The binder lies across a mostly greasy face of its target, the nucleoid-associated protein EPN52_03245 from Bacteria. That face is built from a long, methionine-rich helix, a second helix near the far end of the chain, and the loops beside them. Polar glutamines, threonines and serines are scattered among the nonpolar side chains. The binder is a 73-residue minibinder that meets this surface with two helices joined by a loop. The structures here are computer predictions, and every outcome comes from scoring the predicted interface, not from an experiment.

Target sequence: MSGRSAMNQAQLMRMLQKTQAEMARVQEELAATTVTGSAGGAVSVEMTADLHVTKVTIDKAALDPEDVESLEDVVATAVNAAIKNAQDLSSRKMGAVTGGMRIPGMF

Starting design: MSRKEEIRERIENLKGMIAIFERVIAENKVKLKRLRKENAVGAGGTQEFIELLQGMLKDAEEHLAEAEADLAQ

A model of the two together, with the target as the first chain:
Amino acid sequence: MSGRSAMNQAQLMRMLQKTQAEMARVQEELAATTVTGSAGGAVSVEMTADLHVTKVTIDKAALDPEDVESLEDVVATAVNAAIKNAQDLSSRKMGAVTGGMRIPGMF
Amino acid sequence: MSRKEEIRERIENLKGMIAIFERVIAENKVKLKRLRKENAVGAGGTQEFIELLQGMLKDAEEHLAEAEADLAQ
Repeated sequence: MSGRSAMNQAQLMRMLQKTQAEMARVQEELAATTVTGSAGGAVSVEMTADLHVTKVTIDKAALDPEDVESLEDVVATAVNAAIKNAQDLSSRKMGAVTGGMRIPGMF
Repeated sequence: MSRKEEIRERIENLKGMIAIFERVIAENKVKLKRLRKENAVGAGGTQEFIELLQGMLKDAEEHLAEAEADLAQ
């Protein structure tokens, strides 16, 4: 009411447009950024921060051809580690953009 | 200004913000469809922006309902 002004519509539109452009820039950065997950000293998974696997590396010396189930478990662990790392990075980068956003008239 | 006049001004401000959020969401849904059809970089960021706006819209709608209830008292 008094001096605690609501953001006018033009100011809100400009803020939303700037936020949109910055979020788009961050998404492009994430698509170009690689994280890694690994497990068992044997499996490494490289993944973009927007969750596209780019490379899987398995240490041939760590293989037991009679125990494929263990390899499958280690691969799953490495993939999930890569996913967690990608999601953590994405949340930090996107959170920096959205955390700066303010709309005084709503609150 | 009276209490009820203050509440009416708050309601009008919230309605204005809701209209803006709804318009920007609709525009960005059209943009998202185009980006996906073109396999263009930026679809993910546009989806994230729509989700941010939908959260803000929901919050504004909740505050509007509260203000309308306050006015009715």

In the starting design, the binder's first helix set Ile20, Phe21 and Val24 against target Gln9, Leu12, Met13 and Leu16, with Phe21 also reaching Ile103 and Met106. Asn28 hydrogen-bonded with target Gln20. On the second helix, Phe49, Leu52, Leu53 and Met56 covered Leu16, Gln20, Met23, Thr98, Met101 and Ile103, while Asp59 and His63 sat against Phe107.

## Step 1: Leu53Pro

In the Leu53Pro variant, recognition of the target was predicted to be poorer than in the starting design, which remained the best design so far. Leu53, in the second helix, had rested against target Leu16; Pro53 kept no lasting contact. Proline fits poorly inside a helix, which probably added to the cost of losing leucine's nonpolar bulk. A new hydrogen bond from the Asn13 side chain to the backbone of target Met7 did not make up for it.

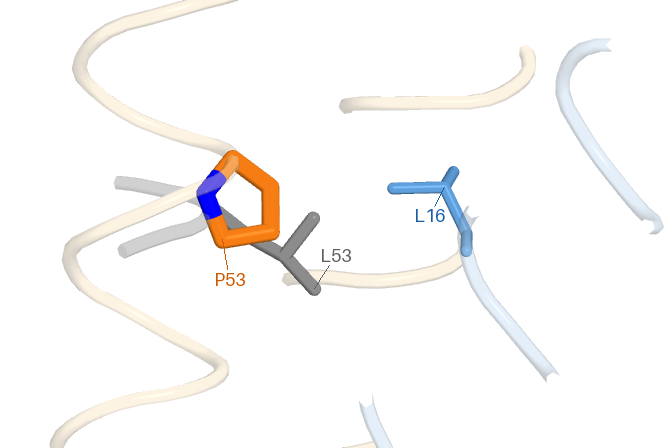
Close-up of Leu53Pro, with the old side chain in gray, the new one in orange and target Leu16 in blue. Throughout, dashed lines are the polar contacts of just the one model drawn; some don't hold up in repeat predictions, and the text doesn't count them.

## Step 2: Gly16Tyr

With Gly16Tyr adopted, the binder was predicted to bind the target more loosely, so Gly16 was kept. This first-helix glycine only grazed target Gln9, whereas Tyr16 pressed firmly against it. More contact did not mean a better interface here; a likely reason is that the large ring was too bulky for this spot.

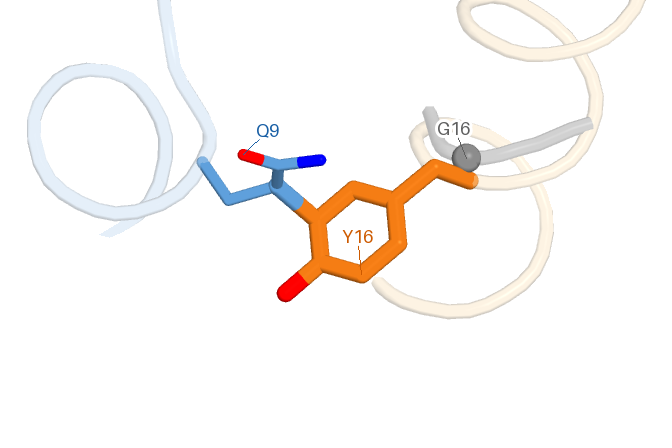
Close-up of Gly16Tyr, with the old side chain in gray, the new one in orange and target Gln9 in blue.

## Step 3: Phe21His + Gly45Asp

The effect of Phe21His + Gly45Asp on target engagement was a large predicted reduction relative to the best design so far, and neither replacement was carried forward. Phe21 had been buried among target Leu12, Leu16, Ile103 and Met106, while Gly45, on the second helix, lay lightly near Met23 and Gln27. The model could not place the variant reliably, so its contacts explain nothing, and the pair cannot be separated here.

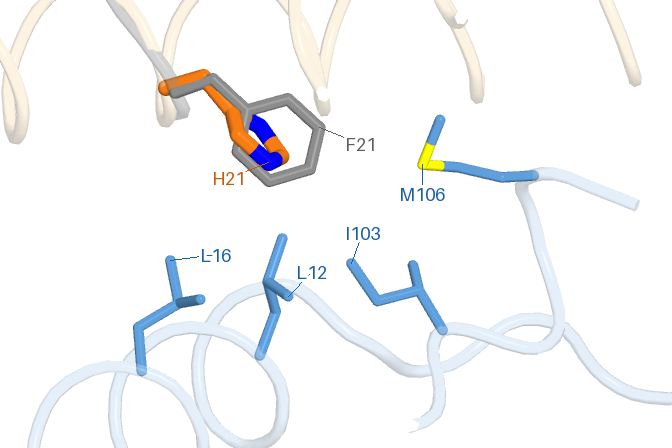
Close-up of Phe21His from this variant, laid onto the earlier design's pose, with the old side chain in gray, the new one in orange and target Leu12, Leu16, Ile103 and Met106 in blue.

## Step 4: Phe21Met

In the event of Phe21Met, affinity for the target would probably stay about the same, and the best design so far was left unchanged. Met21 still touched target Leu12 and picked up Phe107, but gave up Leu16, Ile103 and Met106. Nearby, Met17 moved from Met106 to Met7 and Asn8. Methionine is also large and nonpolar, which may be why it could stand in for phenylalanine.

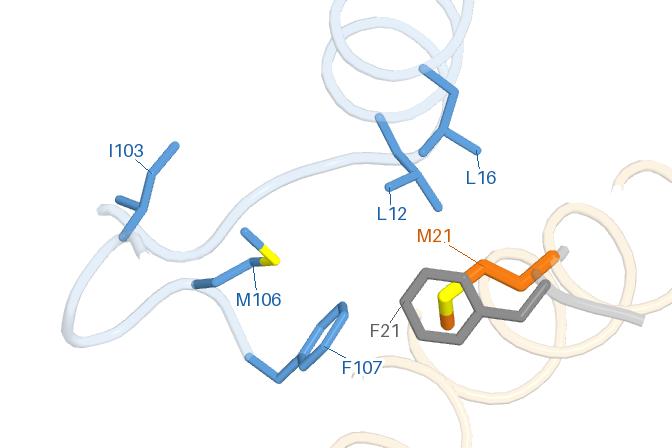
Close-up of Phe21Met, with the old side chain in gray, the new one in orange and target Leu12, Leu16, Ile103, Met106 and Phe107 in blue.

## Step 5: Glu6Asp + Gly16Ala

In the Glu6Asp + Gly16Ala variant, the binder's hold on the target was predicted to be essentially unchanged, and neither replacement was kept. Glu6, early in the first helix, had rested on target Met1; the shorter Asp6 lost that contact. Ala16 settled against Gln9, where glycine had only brushed it. Alanine is far smaller than tyrosine, which may be why this position accepted it, though the pairing leaves the separate effects open.

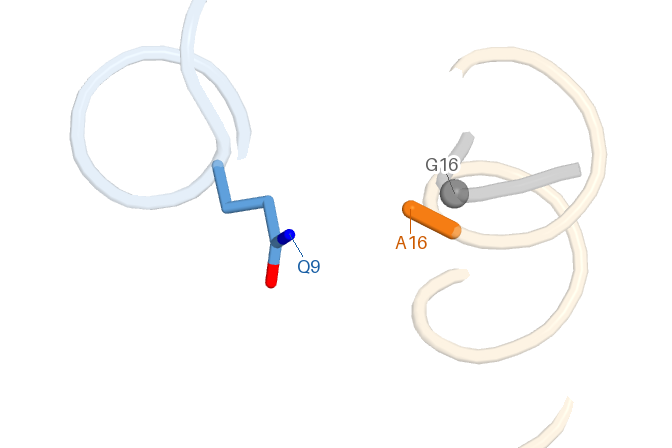
Close-up of Gly16Ala, with the old side chain in gray, the new one in orange and target Gln9 in blue.

## Step 6: Glu6Lys + Phe49Ala

For the Glu6Lys + Phe49Ala variant, the binding affinity was predicted to decline, and the best design so far stood. Lys6 lost the contact with target Met1. On the second helix, Phe49 had covered Leu16, Gln20 and Met23, but Ala49 reached only Gln20. The loss of nonpolar bulk at position 49 is a plausible cause, although the lysine was not tested alone.

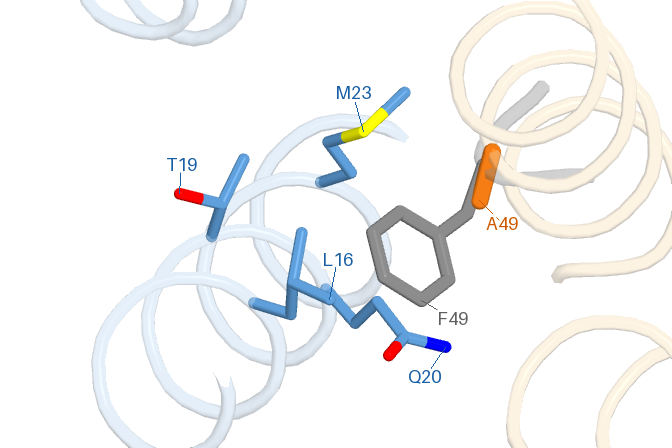
Close-up of Phe49Ala, with the old side chain in gray, the new one in orange and target Leu16, Thr19, Gln20 and Met23 in blue.

## Step 7: Phe21His

In the Phe21His variant, recognition of the target was predicted to be poorer than in the best design so far, so Phe21 stayed. His21 held on to target Leu12 and gained Phe107, but lost Leu16, Ile103 and Met106. Methionine had made much the same exchange without a predicted penalty, so the likelier problem is histidine's polarity in a greasy setting.

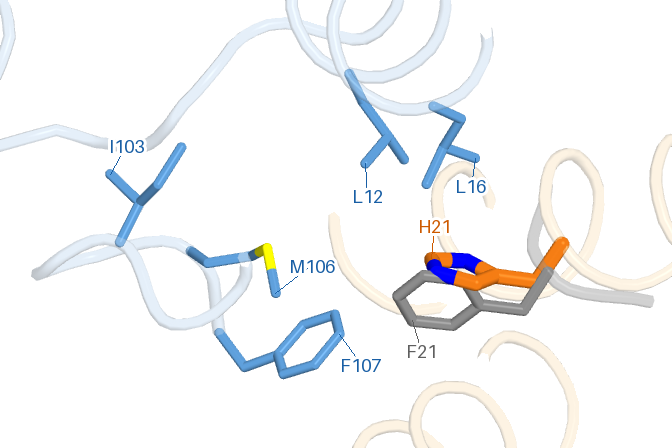
Close-up of Phe21His, with the old side chain in gray, the new one in orange and target Leu12, Leu16, Ile103, Met106 and Phe107 in blue.

## Step 8: Val24Pro

With Val24Pro in place, the binder was expected to bind the target more loosely, and the replacement was dropped. Val24, in the first helix, had nestled against target Met13; Pro24 made only fleeting contact with Leu16 and Gln20. As at position 53, proline's poor fit within a helix is the probable reason.

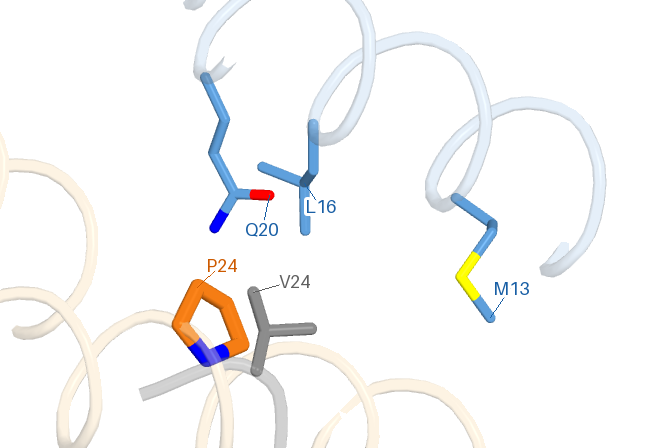
Close-up of Val24Pro, with the old side chain in gray, the new one in orange and target Met13, Leu16 and Gln20 in blue.

## Step 9: Glu6Gln

The predicted effect of Glu6Gln on target engagement was close to nil, and the best design so far kept its glutamate. Gln6 has nearly the same size without the charge, yet it lost the contact with target Met1. That contact therefore seems to contribute little.

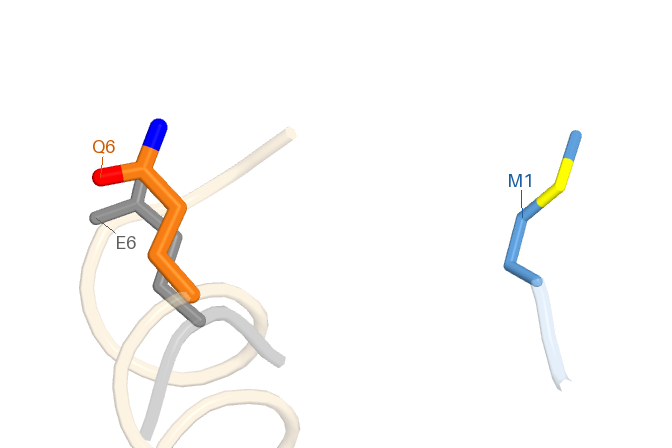
Close-up of Glu6Gln, with the old side chain in gray, the new one in orange and target Met1 in blue.

## Step 10: Asp59Met + His63Leu

In the event of Asp59Met + His63Leu, affinity for the target would probably fall sharply, and both original residues were retained. Asp59 and His63, toward the end of the second helix, had both rested against target Phe107. Met59 turned to Met106, Leu63 only skimmed Gln9 and Leu12, and the whole binder shifted. Losing the polar partners of Phe107 may have hurt, but the variant does not show which replacement mattered more.

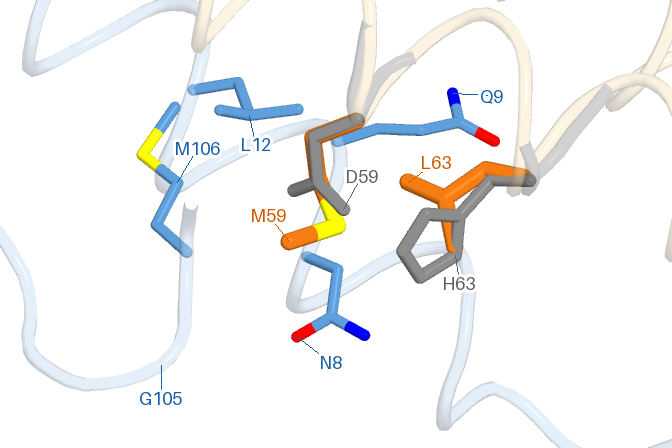
Close-up of Asp59Met + His63Leu, with the old binder laid onto the new pose, old side chains in gray, new ones in orange and target Asn8, Gln9, Leu12, Gly105 and Met106 in blue.

## Step 11: Arg10Gln + Ile20Leu

In the Arg10Gln + Ile20Leu variant, the binder's hold on the target was predicted to be weaker, and the best design so far did not change. Position 10 had no lasting target contact before or after. Leu20 kept target Leu12 and Met13 but lost Gln9. These small differences do not clearly explain the result, and neither replacement can be singled out.

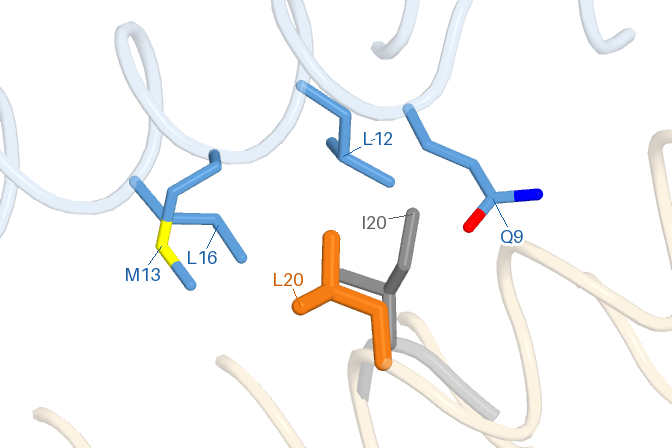
Close-up of Ile20Leu, with the old side chain in gray, the new one in orange and target Gln9, Leu12, Met13 and Leu16 in blue.

## Step 12: Asn28Ser + Gly42Tyr

For the Asn28Ser + Gly42Tyr variant, the binding affinity was predicted to improve, and it became the best design so far. Ser28 lost the hydrogen bond to target Gln20. Gly42, on the second helix, had touched nothing, whereas Tyr42 lay against Gln27, Leu30 and Met94. The binder also shifted, and the Asn13 side chain now hydrogen-bonded with the backbone of Met7 and Gln9. The tyrosine's large aromatic ring probably helped, though the serine was never tested apart from it.

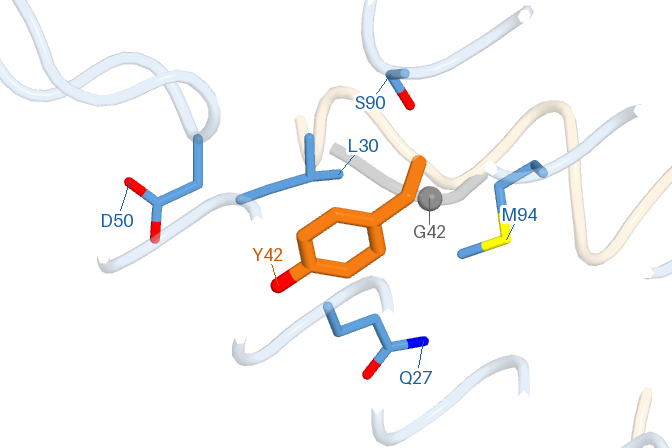
Close-up of Gly42Tyr, with the old binder laid onto the new pose, the old side chain in gray, the new one in orange and target Gln27, Leu30, Asp50, Ser90 and Met94 in blue.

## Step 13: Arg10Val + Asn39Trp

In the Arg10Val + Asn39Trp variant, recognition of the target was predicted to be far poorer than in the best design so far, so both residues were restored. Arg10 had passed close to target Phe107, and Asn39, in the loop between the helices, close to Leu51. The variant had no dependable predicted placement, so its contacts offer no explanation.

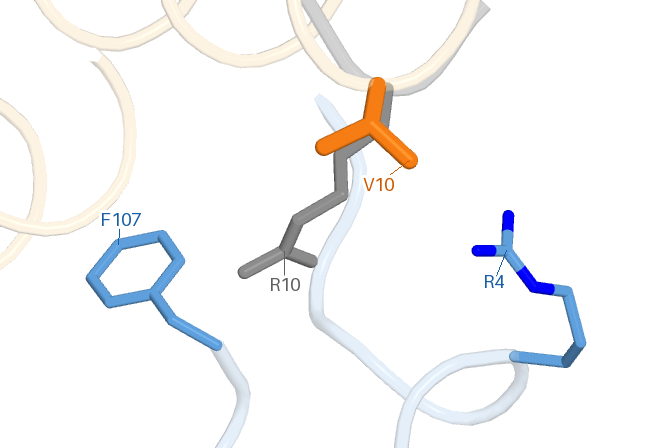
Close-up of Arg10Val, with the old side chain in gray, the new one in orange and target Arg4 and Phe107 in blue.

## Step 14: Asp59Glu

With Asp59Glu adopted, the binder was predicted to bind the target about as before, and aspartate was kept. Glu59 stayed against target Phe107, as Asp59 had. The two side chains share a negative charge and differ only modestly in size, which fits the small effect.

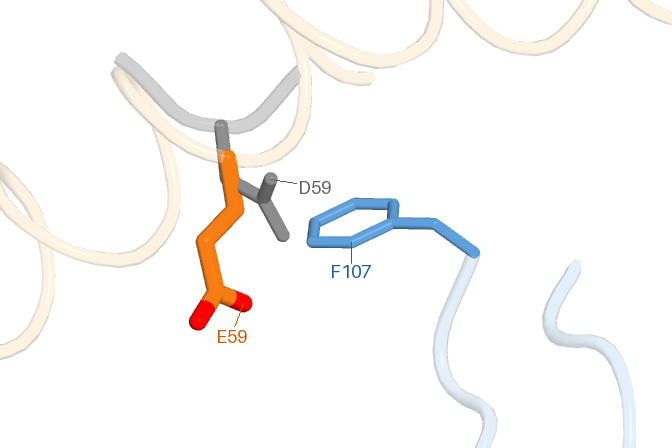
Close-up of Asp59Glu, with the old side chain in gray, the new one in orange and target Phe107 in blue.

## Step 15: Phe49Leu

The effect of Phe49Leu on target engagement was predicted to be negligible, and Phe49 remained in the best design so far. Phe49 now spanned target Leu16, Thr19, Gln20, Met23 and Met101; Leu49 kept only Met101. Tyr42 gained a hydrogen bond to Gln27. Leucine is still a fairly large nonpolar side chain, which may be enough here.

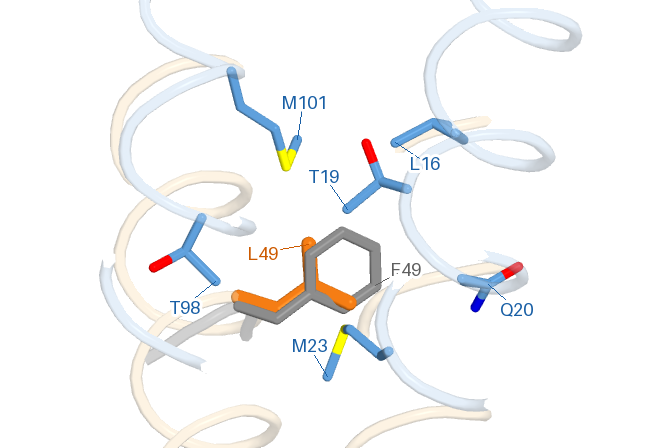
Close-up of Phe49Leu, with the old side chain in gray, the new one in orange and target Leu16, Thr19, Gln20, Met23, Thr98 and Met101 in blue.

## Step 16: Gly45His

In the event of Gly45His, affinity for the target would probably increase, and this variant became the best design so far. Gly45 had only skirted target Met23, Met94 and Thr98. His45 hydrogen-bonded with Gln27 and Ser90 and lay against Met94. Tyr42 let go of Leu30 but gained hydrogen bonds to Asp50 and the backbone of Gln27. Histidine, both polar and aromatic, plausibly suits this mixed patch.

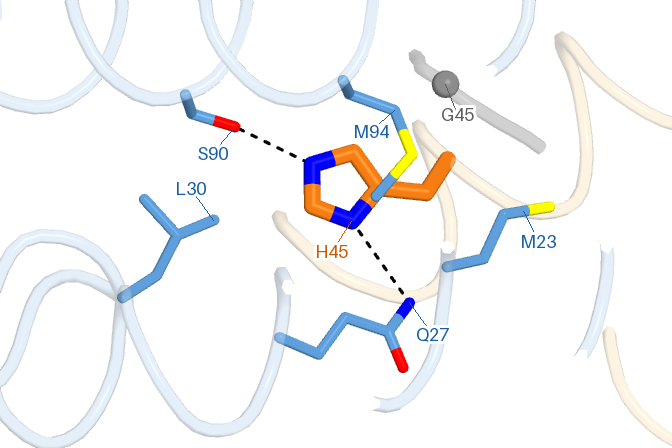
Close-up of Gly45His, with the old side chain in gray, the new one in orange and target Met23, Gln27, Leu30, Ser90 and Met94 in blue.

## The final design

The best design overall was the one from the last step, carrying Asn28Ser, Gly42Tyr and Gly45His. Its predicted binding was far better than that of the starting design, with a confidently modelled interface.

Final design: MSRKEEIRERIENLKGMIAIFERVIAESKVKLKRLRKENAVYAGHTQEFIELLQGMLKDAEEHLAEAEADLAQ

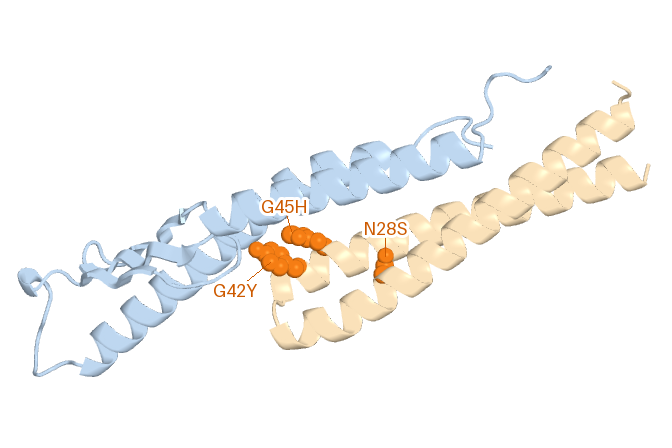
The whole final complex, with the target in pale blue, the binder in pale orange and the side chains that differ from the starting design as orange spheres.

## What this target wants from a binder

The predictions favor a nonpolar core with polar groups placed around it. At binder position 21, facing target Leu12 and its neighbors, a large nonpolar side chain is preferred: phenylalanine and methionine scored alike, while histidine did worse. Position 49 seems to follow the same rule, since leucine matched phenylalanine; alanine did worse, though alongside Glu6Lys.

On the second helix, the predictions favor His45 against target Gln27, Ser90 and Met94. Tyr42 beside it looks helpful, but it arrived together with Asn28Ser. Near target Phe107, an acid at position 59 is a sound choice, as aspartate and glutamate were equivalent. Replacing Asp59 and His63 together with nonpolar residues was costly, with the blame unassigned.

Position 16 is best kept small, since tyrosine was unfavorable there. Position 6 is forgiving: its contact with target Met1 could be lost without a predicted cost. Proline is best avoided at helix positions 24 and 53. Positions 10, 20 and 39 remain unresolved, because they were changed only in pairs.